Client: The target is an ASCH domain-containing protein from Bacteroidota: MTQITEYWTQFVNTVKDDSLSNLELSGSFHFGGIEDATSIAALVVDGVKTATGSLLWVFEAENNSVPSVGEYNIITDSENKPVCVIQTISLSVVPFDEVDAQFAFDCGEGDRTLESWREMYWEYIESECQRIEKTPDMKTPLVCEYFKVVYKKPLDKK

The starting binder is a nanobody: EVQLVESGGGVVQPGGSLRLSCAASGFSFSQYGMSWVRQAPGKGPEWVSSINSDGSSIMYADSVKGRFTISRDNSKNTLYLQMNSLRPEDTALYYCAWDSGVGRNDGRSSQGTLVTVSS

Predicted complex (target, then binder):
């Protein structure tokens, strides 16, 4: 039994709405590079980070589905330990140059400005596009996702 | 095309040492953080160590602190893991992985190199 599976069970055991007792975990992941994962997970727990962007073409290149509204995921830290459960609440596909300042602020990272966000995301887009053999431009599509924290108690020891 | 090629695995006695290498090509290695991950037979993946793009931030799993040292040489596009004081529980397939600096990351990795620590 992994810590992820134990954490999911711990969360599900706190859910008292009988109509929601069949919740399914979609997966687990960390935000940002592994060295930053602990600090970014803290931003999620603190409600500072409520959004994230991903390159649509990566999902396509890897035969992965984009996230679904309503799905649950566990956010992990730099040691791959569970930190919290999030639920996706909205998702849209937005060209890079049409992402606005509110989304950048809600991503919660760095100084939370649109200019800083564009620098970080353009470097990410260029690197990923080199990897998947695509040529990006200012209309490159991003999956813009909002989420909420639904559980953040630490994993029980035992 | 992106390639990550590990080497340096093998069979070693408890207390011995090995140095793993992961040579990267097909992407801007110096722009990515890198990790070592291992998977023992019949177990799930276990994160071992990470190093950020310029080597200024390094982290280790508690199980390897003081015994393993991660490093990188960006001029050679190569990631290293020096493993000292090896124990039988370090027996696993070791592979390197890389992360984007933003967004969701669930790991991208190589085929791995086998390390067997046995008496």
């Amino acid at each position: 039994m992994t810590q992820i599976t134990e954490y999911w069970t711990q969360f599900v055991n706190t859910v008292k709405d009988d109509s929601l007792s069949n919740l399914e975990l979609s997966g687990s992941f960390h935000f940002g590079g592994i060295e930053d994962a602990t600090s970014i997970a803290a931003l999620v727990v603190d409600g500072v980070k409520t959004a994230t962007g991903s390159l649509l073409w990566v999902f396509e290149a890897e035969n992965n589905s984009v996230p679904s509204v309503g799905e649950y995921n566990i956010i992990t830290d730099s040691e791959n330990k569970p930190v919290c459960v999030i639920q996706t609440i909205s998702l849209s596909v937005v060209p890079f140059d049409e992402v606005d300042a509110q989304f950048a602020f809600d991503c919660g990272e760095g100084d939370r400005t649109l200019e800083s966000w564009r620098e970080m995301y353009w470097e990410y887009i260029e690197s990923e596009c080199q990897r998947i053999e695509k040529t990006p431009d200012m209309k490159t599509p991003l999956v813009c996702e909002y989420f909420k924290v639904v559980y953040k108690k630490p994993l029980d020891k035992k | 095309e992106v390639q990550l090629v590990e080497s340096g695995g093998g069979v070693v006695q408890p207390g011995g040492s090995l140095r793993l290498s992961c040579a990267a090509s097909g992407f801007s290695f110096s722009q990515y953080g890198m990790s070592w991950v291992r998977q023992a037979p019949g177990k799930g993946p276990e994160w071992v160590s990470s190093i950020n793009s310029d080597g200024s931030s390094i982290m280790y799993a508690d199980s390897v602190k003081g015994r393993f040292t991660i490093s990188r040489d960006n001029s050679k596009n190569t990631l290293y893991l020096q493993m000292n004081s090896l124990r039988p529980e370090d027996t696993a397939l070791y592979y390197c992985a890389w992360d984007s600096g933003v967004g969701r990351n669930d790991g991208r990795s190589s085929q791995g190199t086998l390390v067997t620590v046995s008496s």

Where do they meet?

Consultant: Numbering runs sequentially along each chain, not by an antibody scheme. The binder's long loop, around Asp99 to Asn105, follows target His30 to Ile34 and reaches helical Tyr121 and Tyr124. Binder Arg104 forms salt bridges with target Glu71 and Glu145, while binder Trp47 and Met59 lie against target Ile34, Glu35 and Ser78. All structures and outcomes here are computed, not measured.

Client: What about lysine in place of binder Trp98, with isoleucine in place of Asp106? Trp98 rests against target Arg131, and Asp106 grazes target Ser28 and Phe29.

Consultant: The predicted effect is strongly negative, so the start remains the parent, the best design so far. No reliable pose emerges. Lysine might repel target Arg131, but either mutation could be responsible.

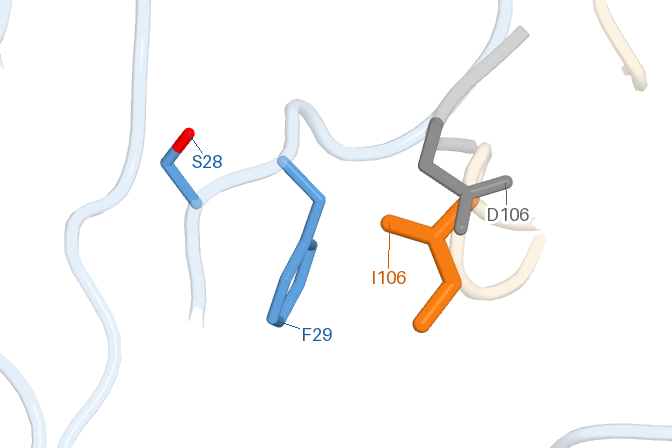
Isoleucine in place of Asp106 near target Ser28 and Phe29, with the old side chain gray, the new orange and the target blue. These views use one predicted model apiece and draw its polar contacts as dashes; a bond that most other predictions lack is treated as absent in the text.

Client: And phenylalanine in place of Ser50, with tyrosine in place of Ser100? Ser50 brushes target Ile34, and Ser100 meets target Tyr124.

Consultant: That step is predicted to impair binding. The binder cannot be placed confidently, so crowding by the two rings is only a guess.

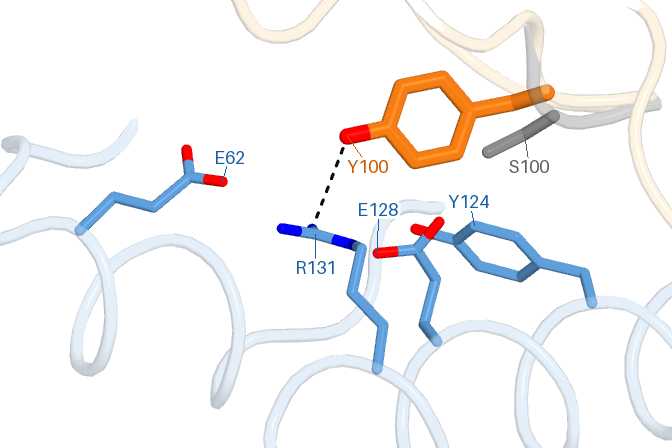
Tyrosine in place of Ser100, with target Glu62, Tyr124, Glu128 and Arg131.

Client: How about phenylalanine in place of Ser57, which has no consistent target contact?

Consultant: It is far superior by the score and becomes the parent. The ring lies against target Ile34, Glu35 and Ser78, probably burying surface that serine cannot reach. Elsewhere, binder Trp47 gains target Asn80, and binder Gly101 gains a backbone hydrogen bond with target Gly33.

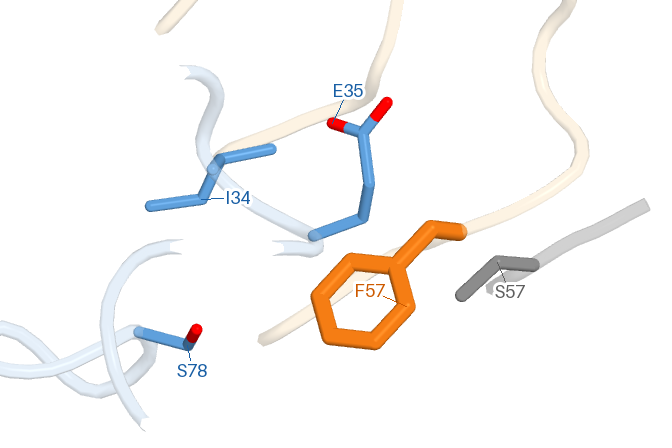
Phenylalanine in place of Ser57, with target Ile34, Glu35 and Ser78.

Client: Next is tyrosine in place of that Phe57, with threonine in place of Tyr32. Tyr32 hydrogen-bonds to target Ser127 and Glu128 and leans on target Arg131.

Consultant: The variant is much less likely to bind, by the model. Tyr57 keeps the same neighbors, but Thr32 makes no lasting contact, and binder Gln31 loses its bond to target Ser127. Threonine seems too short to reach the helix, though its effect is not isolated.

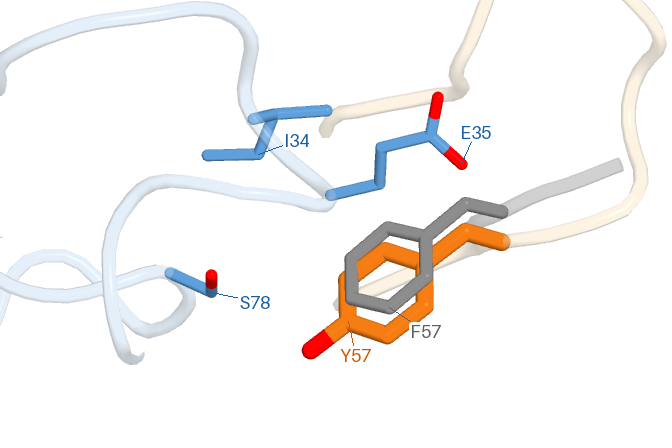
Tyrosine in place of Phe57, with target Ile34, Glu35 and Ser78.

Client: What of isoleucine in place of Trp98 and lysine in place of Arg108? Trp98 touches target Arg131, and Arg108 forms a salt bridge with target Glu62.

Consultant: The predicted effect is positive, and both are carried forward. Ile98 only grazes target Arg131, and Lys108 hardly reaches target Glu62 and Asn64. These lighter contacts do not explain the gain.

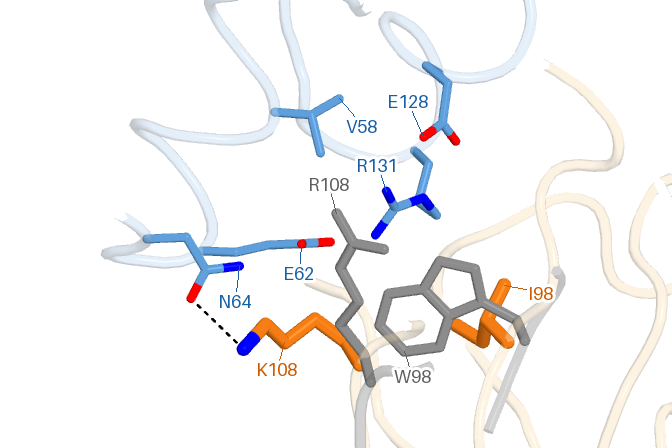
Lysine in place of Arg108 and isoleucine in place of Trp98, with target Glu62, Asn64 and Arg131.

Client: And glutamine in place of Phe27, which sits against target Arg131?

Consultant: It is inferior by the score. Gln27 meets target Gln130 instead, and binder Tyr32 loses hydrogen bonds to target Ser127 and Glu128, despite some gains elsewhere. The phenyl ring may help hold Tyr32 in position.

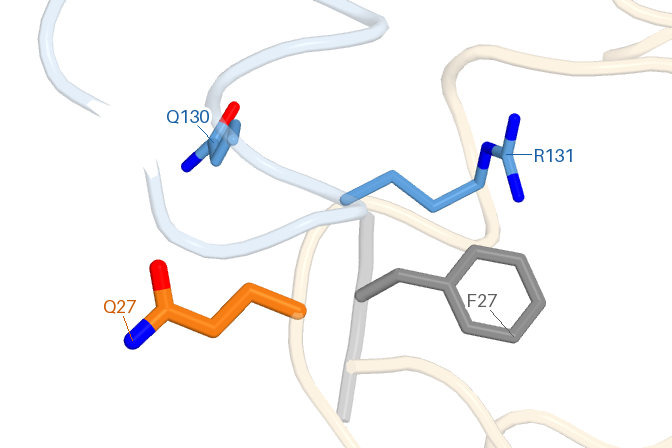
Glutamine in place of Phe27, with target Gln130 and Arg131.

Client: What about leucine in place of Phe57, with valine in place of Gly101? Phe57 covers target Ile34, Glu35 and Ser78, while Gly101 bonds backbone to backbone with target Gly33.

Consultant: This is predicted to impair binding greatly. Leu57 no longer reaches target Ser78, and Val101 loses the backbone bond. Reduced coverage and a branched residue constraining the loop could both contribute.

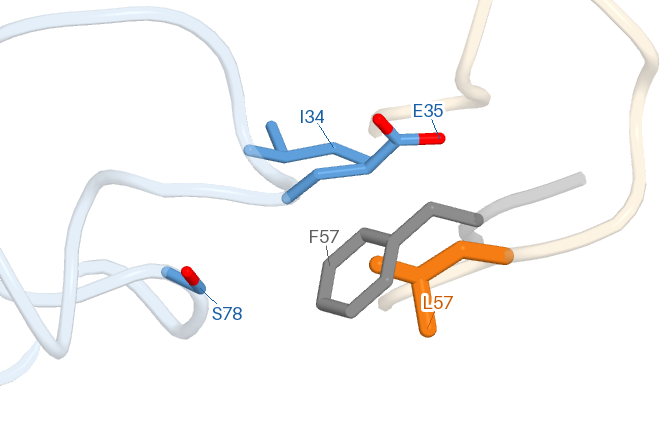
Leucine in place of Phe57, with target Ile34, Glu35 and Ser78.

Client: Take threonine in place of Met59, which touches target Ser78 and Glu79, with histidine in place of Gly101, the partner of target Gly33.

Consultant: The predicted effect is about neutral, so the parent stays. Thr59 adds a hydrogen bond to the backbone of target Ser78, but binder residues 101, 103 and 105 lose backbone pairing with target Gly33, Gly32 and His30. Gain and loss may cancel.

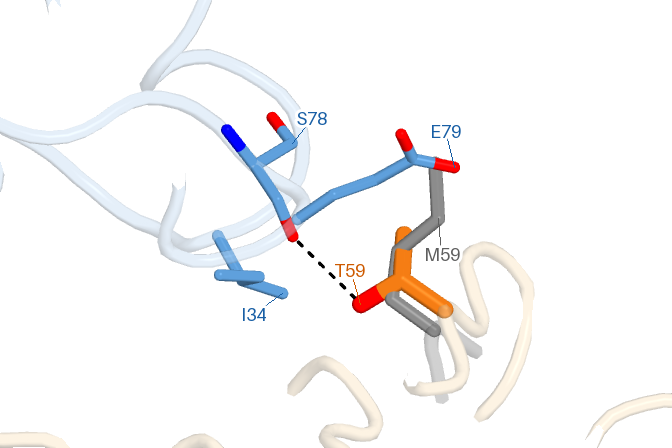
Threonine in place of Met59, with target Ile34, Ser78 and Glu79.

Client: What follows from asparagine in place of Gly103 and lysine in place of Arg104? Gly103 pairs with the backbone of target Gly32. Arg104 bridges target Glu71 and Glu145 and touches target Phe29 and Pro67.

Consultant: Binding is far less likely, by the model, and no dependable pose results. The loop may need glycine's flexibility, or lysine may fail to span both carboxylates as arginine does.

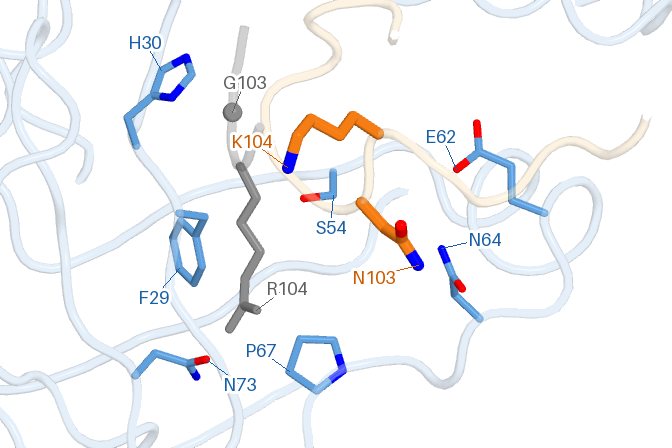
Lysine in place of Arg104 and asparagine in place of Gly103, laid onto the parent's pose near target Phe29, His30 and Pro67.

Client: How does glutamine in place of Ser50 fare? The serine now sits against target Ile34.

Consultant: By the score, it is far inferior. Gln50 still touches target Ile34, but binder Gly103 loses its backbone bond to target Gly32. A larger residue here may disturb the long loop, which would also fit the earlier phenylalanine variant.

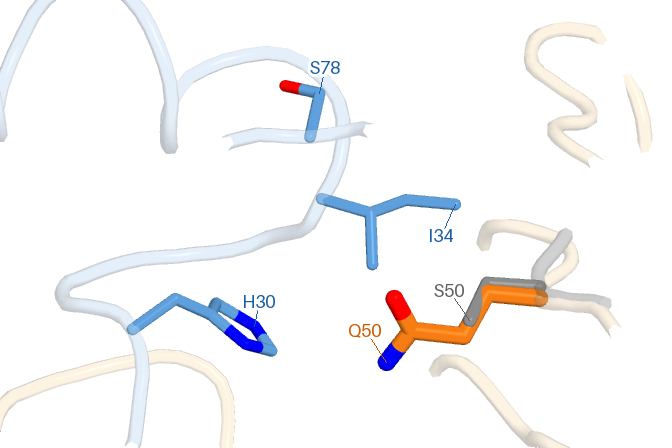
Glutamine in place of Ser50, with target His30, Ile34 and Ser78.

Client: And leucine in place of Phe57, with phenylalanine in place of Gly103? The old residues engage the target's Ile34 patch and Gly32 backbone, respectively.

Consultant: The predicted effect is sharply negative. The pose is too uncertain to give contacts. Both variants replacing Gly103 behave this way, suggesting little tolerance for a side chain, but each carries another mutation.

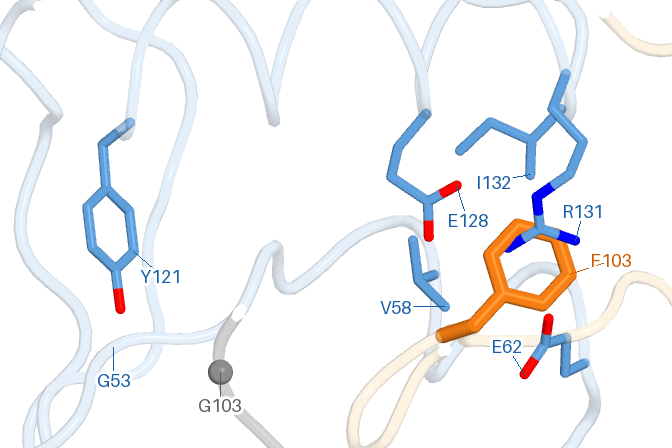
Phenylalanine in place of Gly103, laid onto the parent's pose near target Gly53, Val58, Tyr121 and Glu128.

Client: Consider threonine in place of Met59 again, now with lysine in place of Gly101. Met59 touches target Ser78 and Glu79, and Gly101 bonds to target Gly33.

Consultant: This pair is predicted to improve binding and joins the parent. Thr59 again bonds to the backbone of target Ser78, while Lys101 keeps the bond to target Gly33. Binder Asp99 and Ser100 gain bonds to the backbone of target Ile34 and Gly33. Only residue 101 differs from the histidine variant, so lysine apparently suits the backbone pairing better.

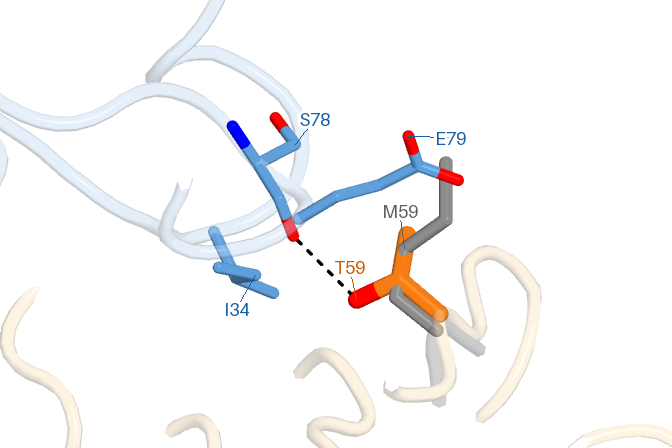
Threonine in place of Met59, beside target Ile34, Ser78 and Glu79.

Client: What about tryptophan in place of Phe57 and methionine in place of Val102? Phe57 covers its usual patch, and Val102 nestles against target Met120, Tyr121 and Tyr124.

Consultant: The variant is much inferior by the score. Trp57 loses target Ile34, and Met102 loses target Met120. Shape seems to matter more than hydrophobic bulk.

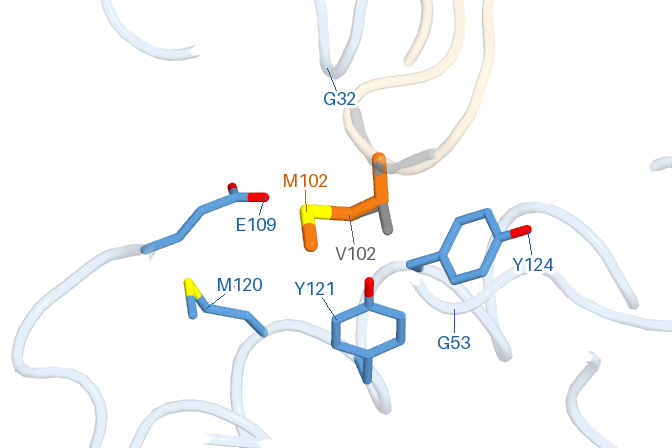
Methionine in place of Val102, with target Met120, Tyr121 and Tyr124.

Client: Then isoleucine in place of that same Val102, with arginine in place of Tyr32? Tyr32 bonds to target Ser127 and Glu128 and lies against target Arg131.

Consultant: The predicted effect is large and negative. Arg32 forms a salt bridge with target Glu128 but brings positive charge close to target Arg131, which may offset it. Ile102 also loses target Met120.

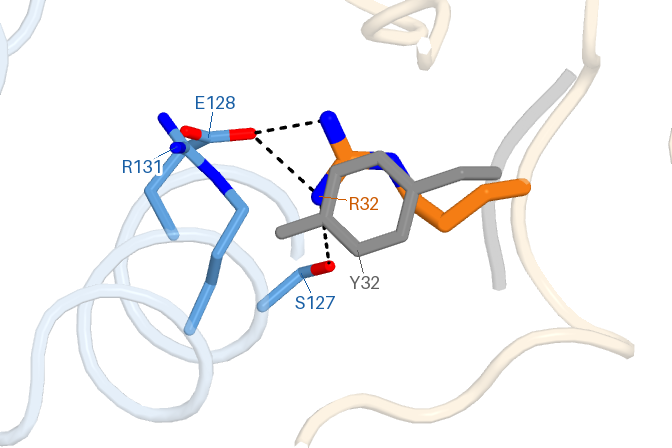
Arginine in place of Tyr32, with target Ser127, Glu128 and Arg131.

Client: How about asparagine in place of Tyr32 and valine in place of Ile98? Both old residues touch target Arg131 in this parent.

Consultant: The model makes this variant less likely to bind. Val98 keeps that contact, but Asn32 retains only a hydrogen bond to target Ser127. The missing ring is the likelier cause.

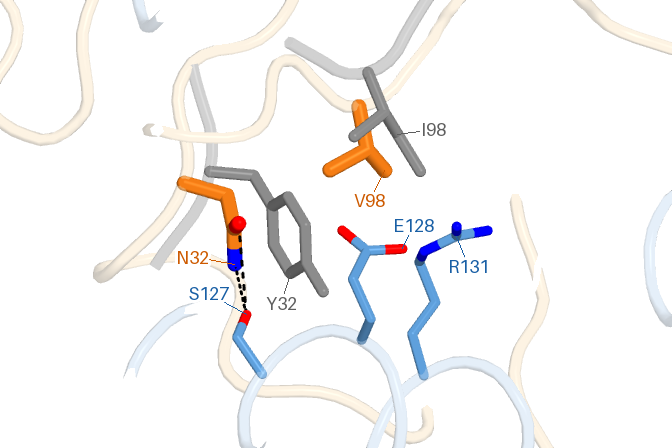
Asparagine in place of Tyr32 and valine in place of Ile98, with target Ser127, Glu128 and Arg131.

Client: And serine in place of Tyr32, with phenylalanine in place of Val102? Both old residues contact the target's helical stretch from Met120 to Arg131.

Consultant: The step is predicted to impair binding. The binder shifts, Ser32 has no stable partner, and Phe102 meets target Ser54 and Tyr124. The ring may not fit where valine sits.

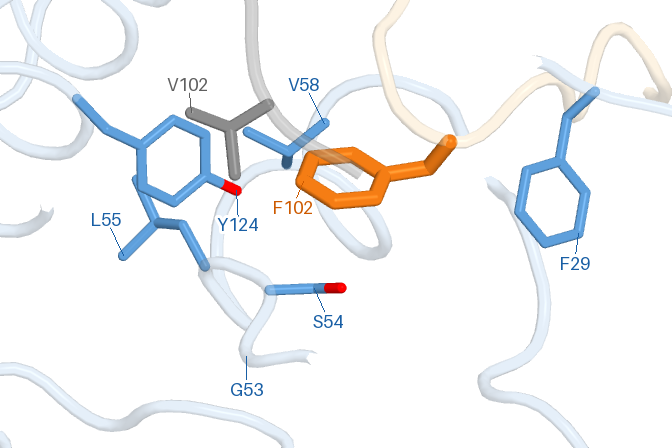
Phenylalanine in place of Val102 near target Ser54 and Tyr124, with the parent laid onto the new pose.

Client: What of aspartate in place of Gly26, which skims target Gln130, with alanine in place of Val102, beside target Met120, Tyr121 and Tyr124?

Consultant: Binding is much less likely, by the model. The pose moves, Asp26 finds no regular partner, Ala102 misses target Met120, and binder Lys101 loses its bond to target Gly33. Alanine may be too small to seat the loop, though aspartate could contribute.

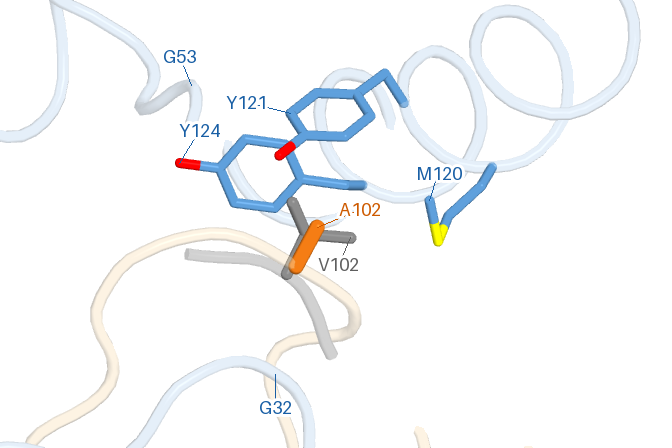
Alanine in place of Val102, with target Met120, Tyr121 and Tyr124.

Client: And glycine in place of Gln31, with asparagine in place of Phe57? Gln31 bonds to target Ser127, and Phe57 covers target Ile34, Glu35 and Ser78.

Consultant: It is far inferior to the parent by the score. Gly31 bonds to target Ser127 through its backbone, but Asn57 loses the patch. The binder shifts, bringing its Val37 and Trp47 onto target Ile34. A small polar side chain probably cannot substitute for the ring.

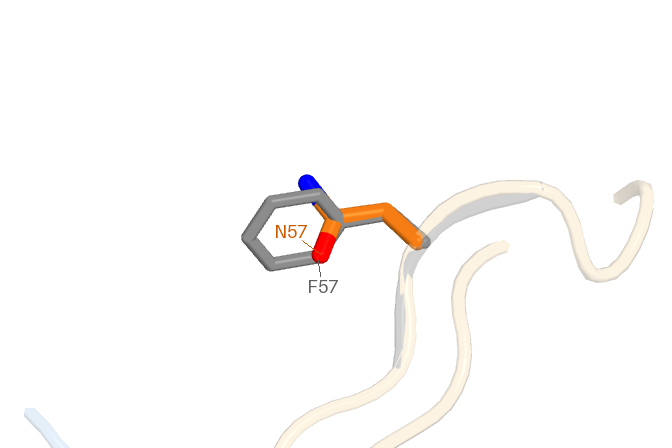
Asparagine in place of Phe57, with the parent laid onto the new pose.

Client: Which design ranks highest overall?

Consultant: The one carrying Phe57, Thr59, Ile98, Lys101 and Lys108: EVQLVESGGGVVQPGGSLRLSCAASGFSFSQYGMSWVRQAPGKGPEWVSSINSDGSFITYADSVKGRFTISRDNSKNTLYLQMNSLRPEDTALYYCAIDSKVGRNDGKSSQGTLVTVSS

It is far superior to the start by the score, and its predicted interface is confident.

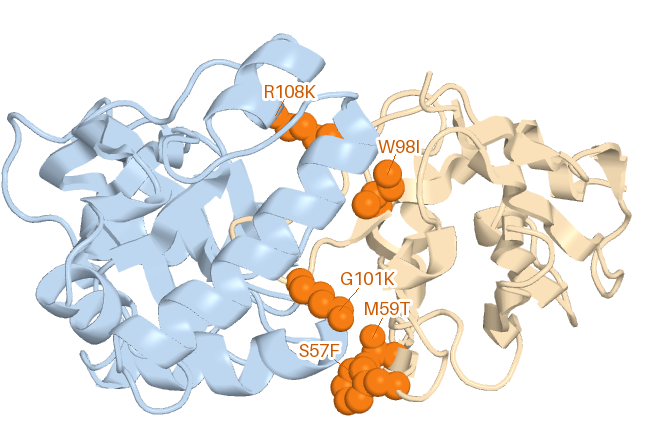
The whole final complex, with the target pale blue, the binder pale orange and side chains differing from the start as orange spheres.

Client: So what does this target want from a binder?

Consultant: The predictions favor phenylalanine at binder position 57, over target Ile34, Glu35 and Ser78. That is the only gain traced to a single mutation. Nearby, binder Thr59 offers a hydrogen bond to the target backbone.

On the target's helical face, they favor aromatic binder Phe27 and Tyr32 against target Arg131, with the tyrosine also bonding to target Ser127 and Glu128. Compact, hydrophobic binder Val102 fits target Met120, Tyr121 and Tyr124, and every replacement loses the methionine contact.

They also favor a long loop that pairs its backbone with target His30, Gly32 and Gly33, keeping binder Gly103 and presenting binder Arg104 to target Glu71 and Glu145. Lysine at binder position 101 preserves that pairing, whereas the histidine and valine variants lose part of it.

They disfavor bulk at binder position 50, side chains at 103, loss of the rings at 27 and 32, and reshaping Phe57 or Val102. Much of this rests on paired mutations, so individual contributions remain inferences.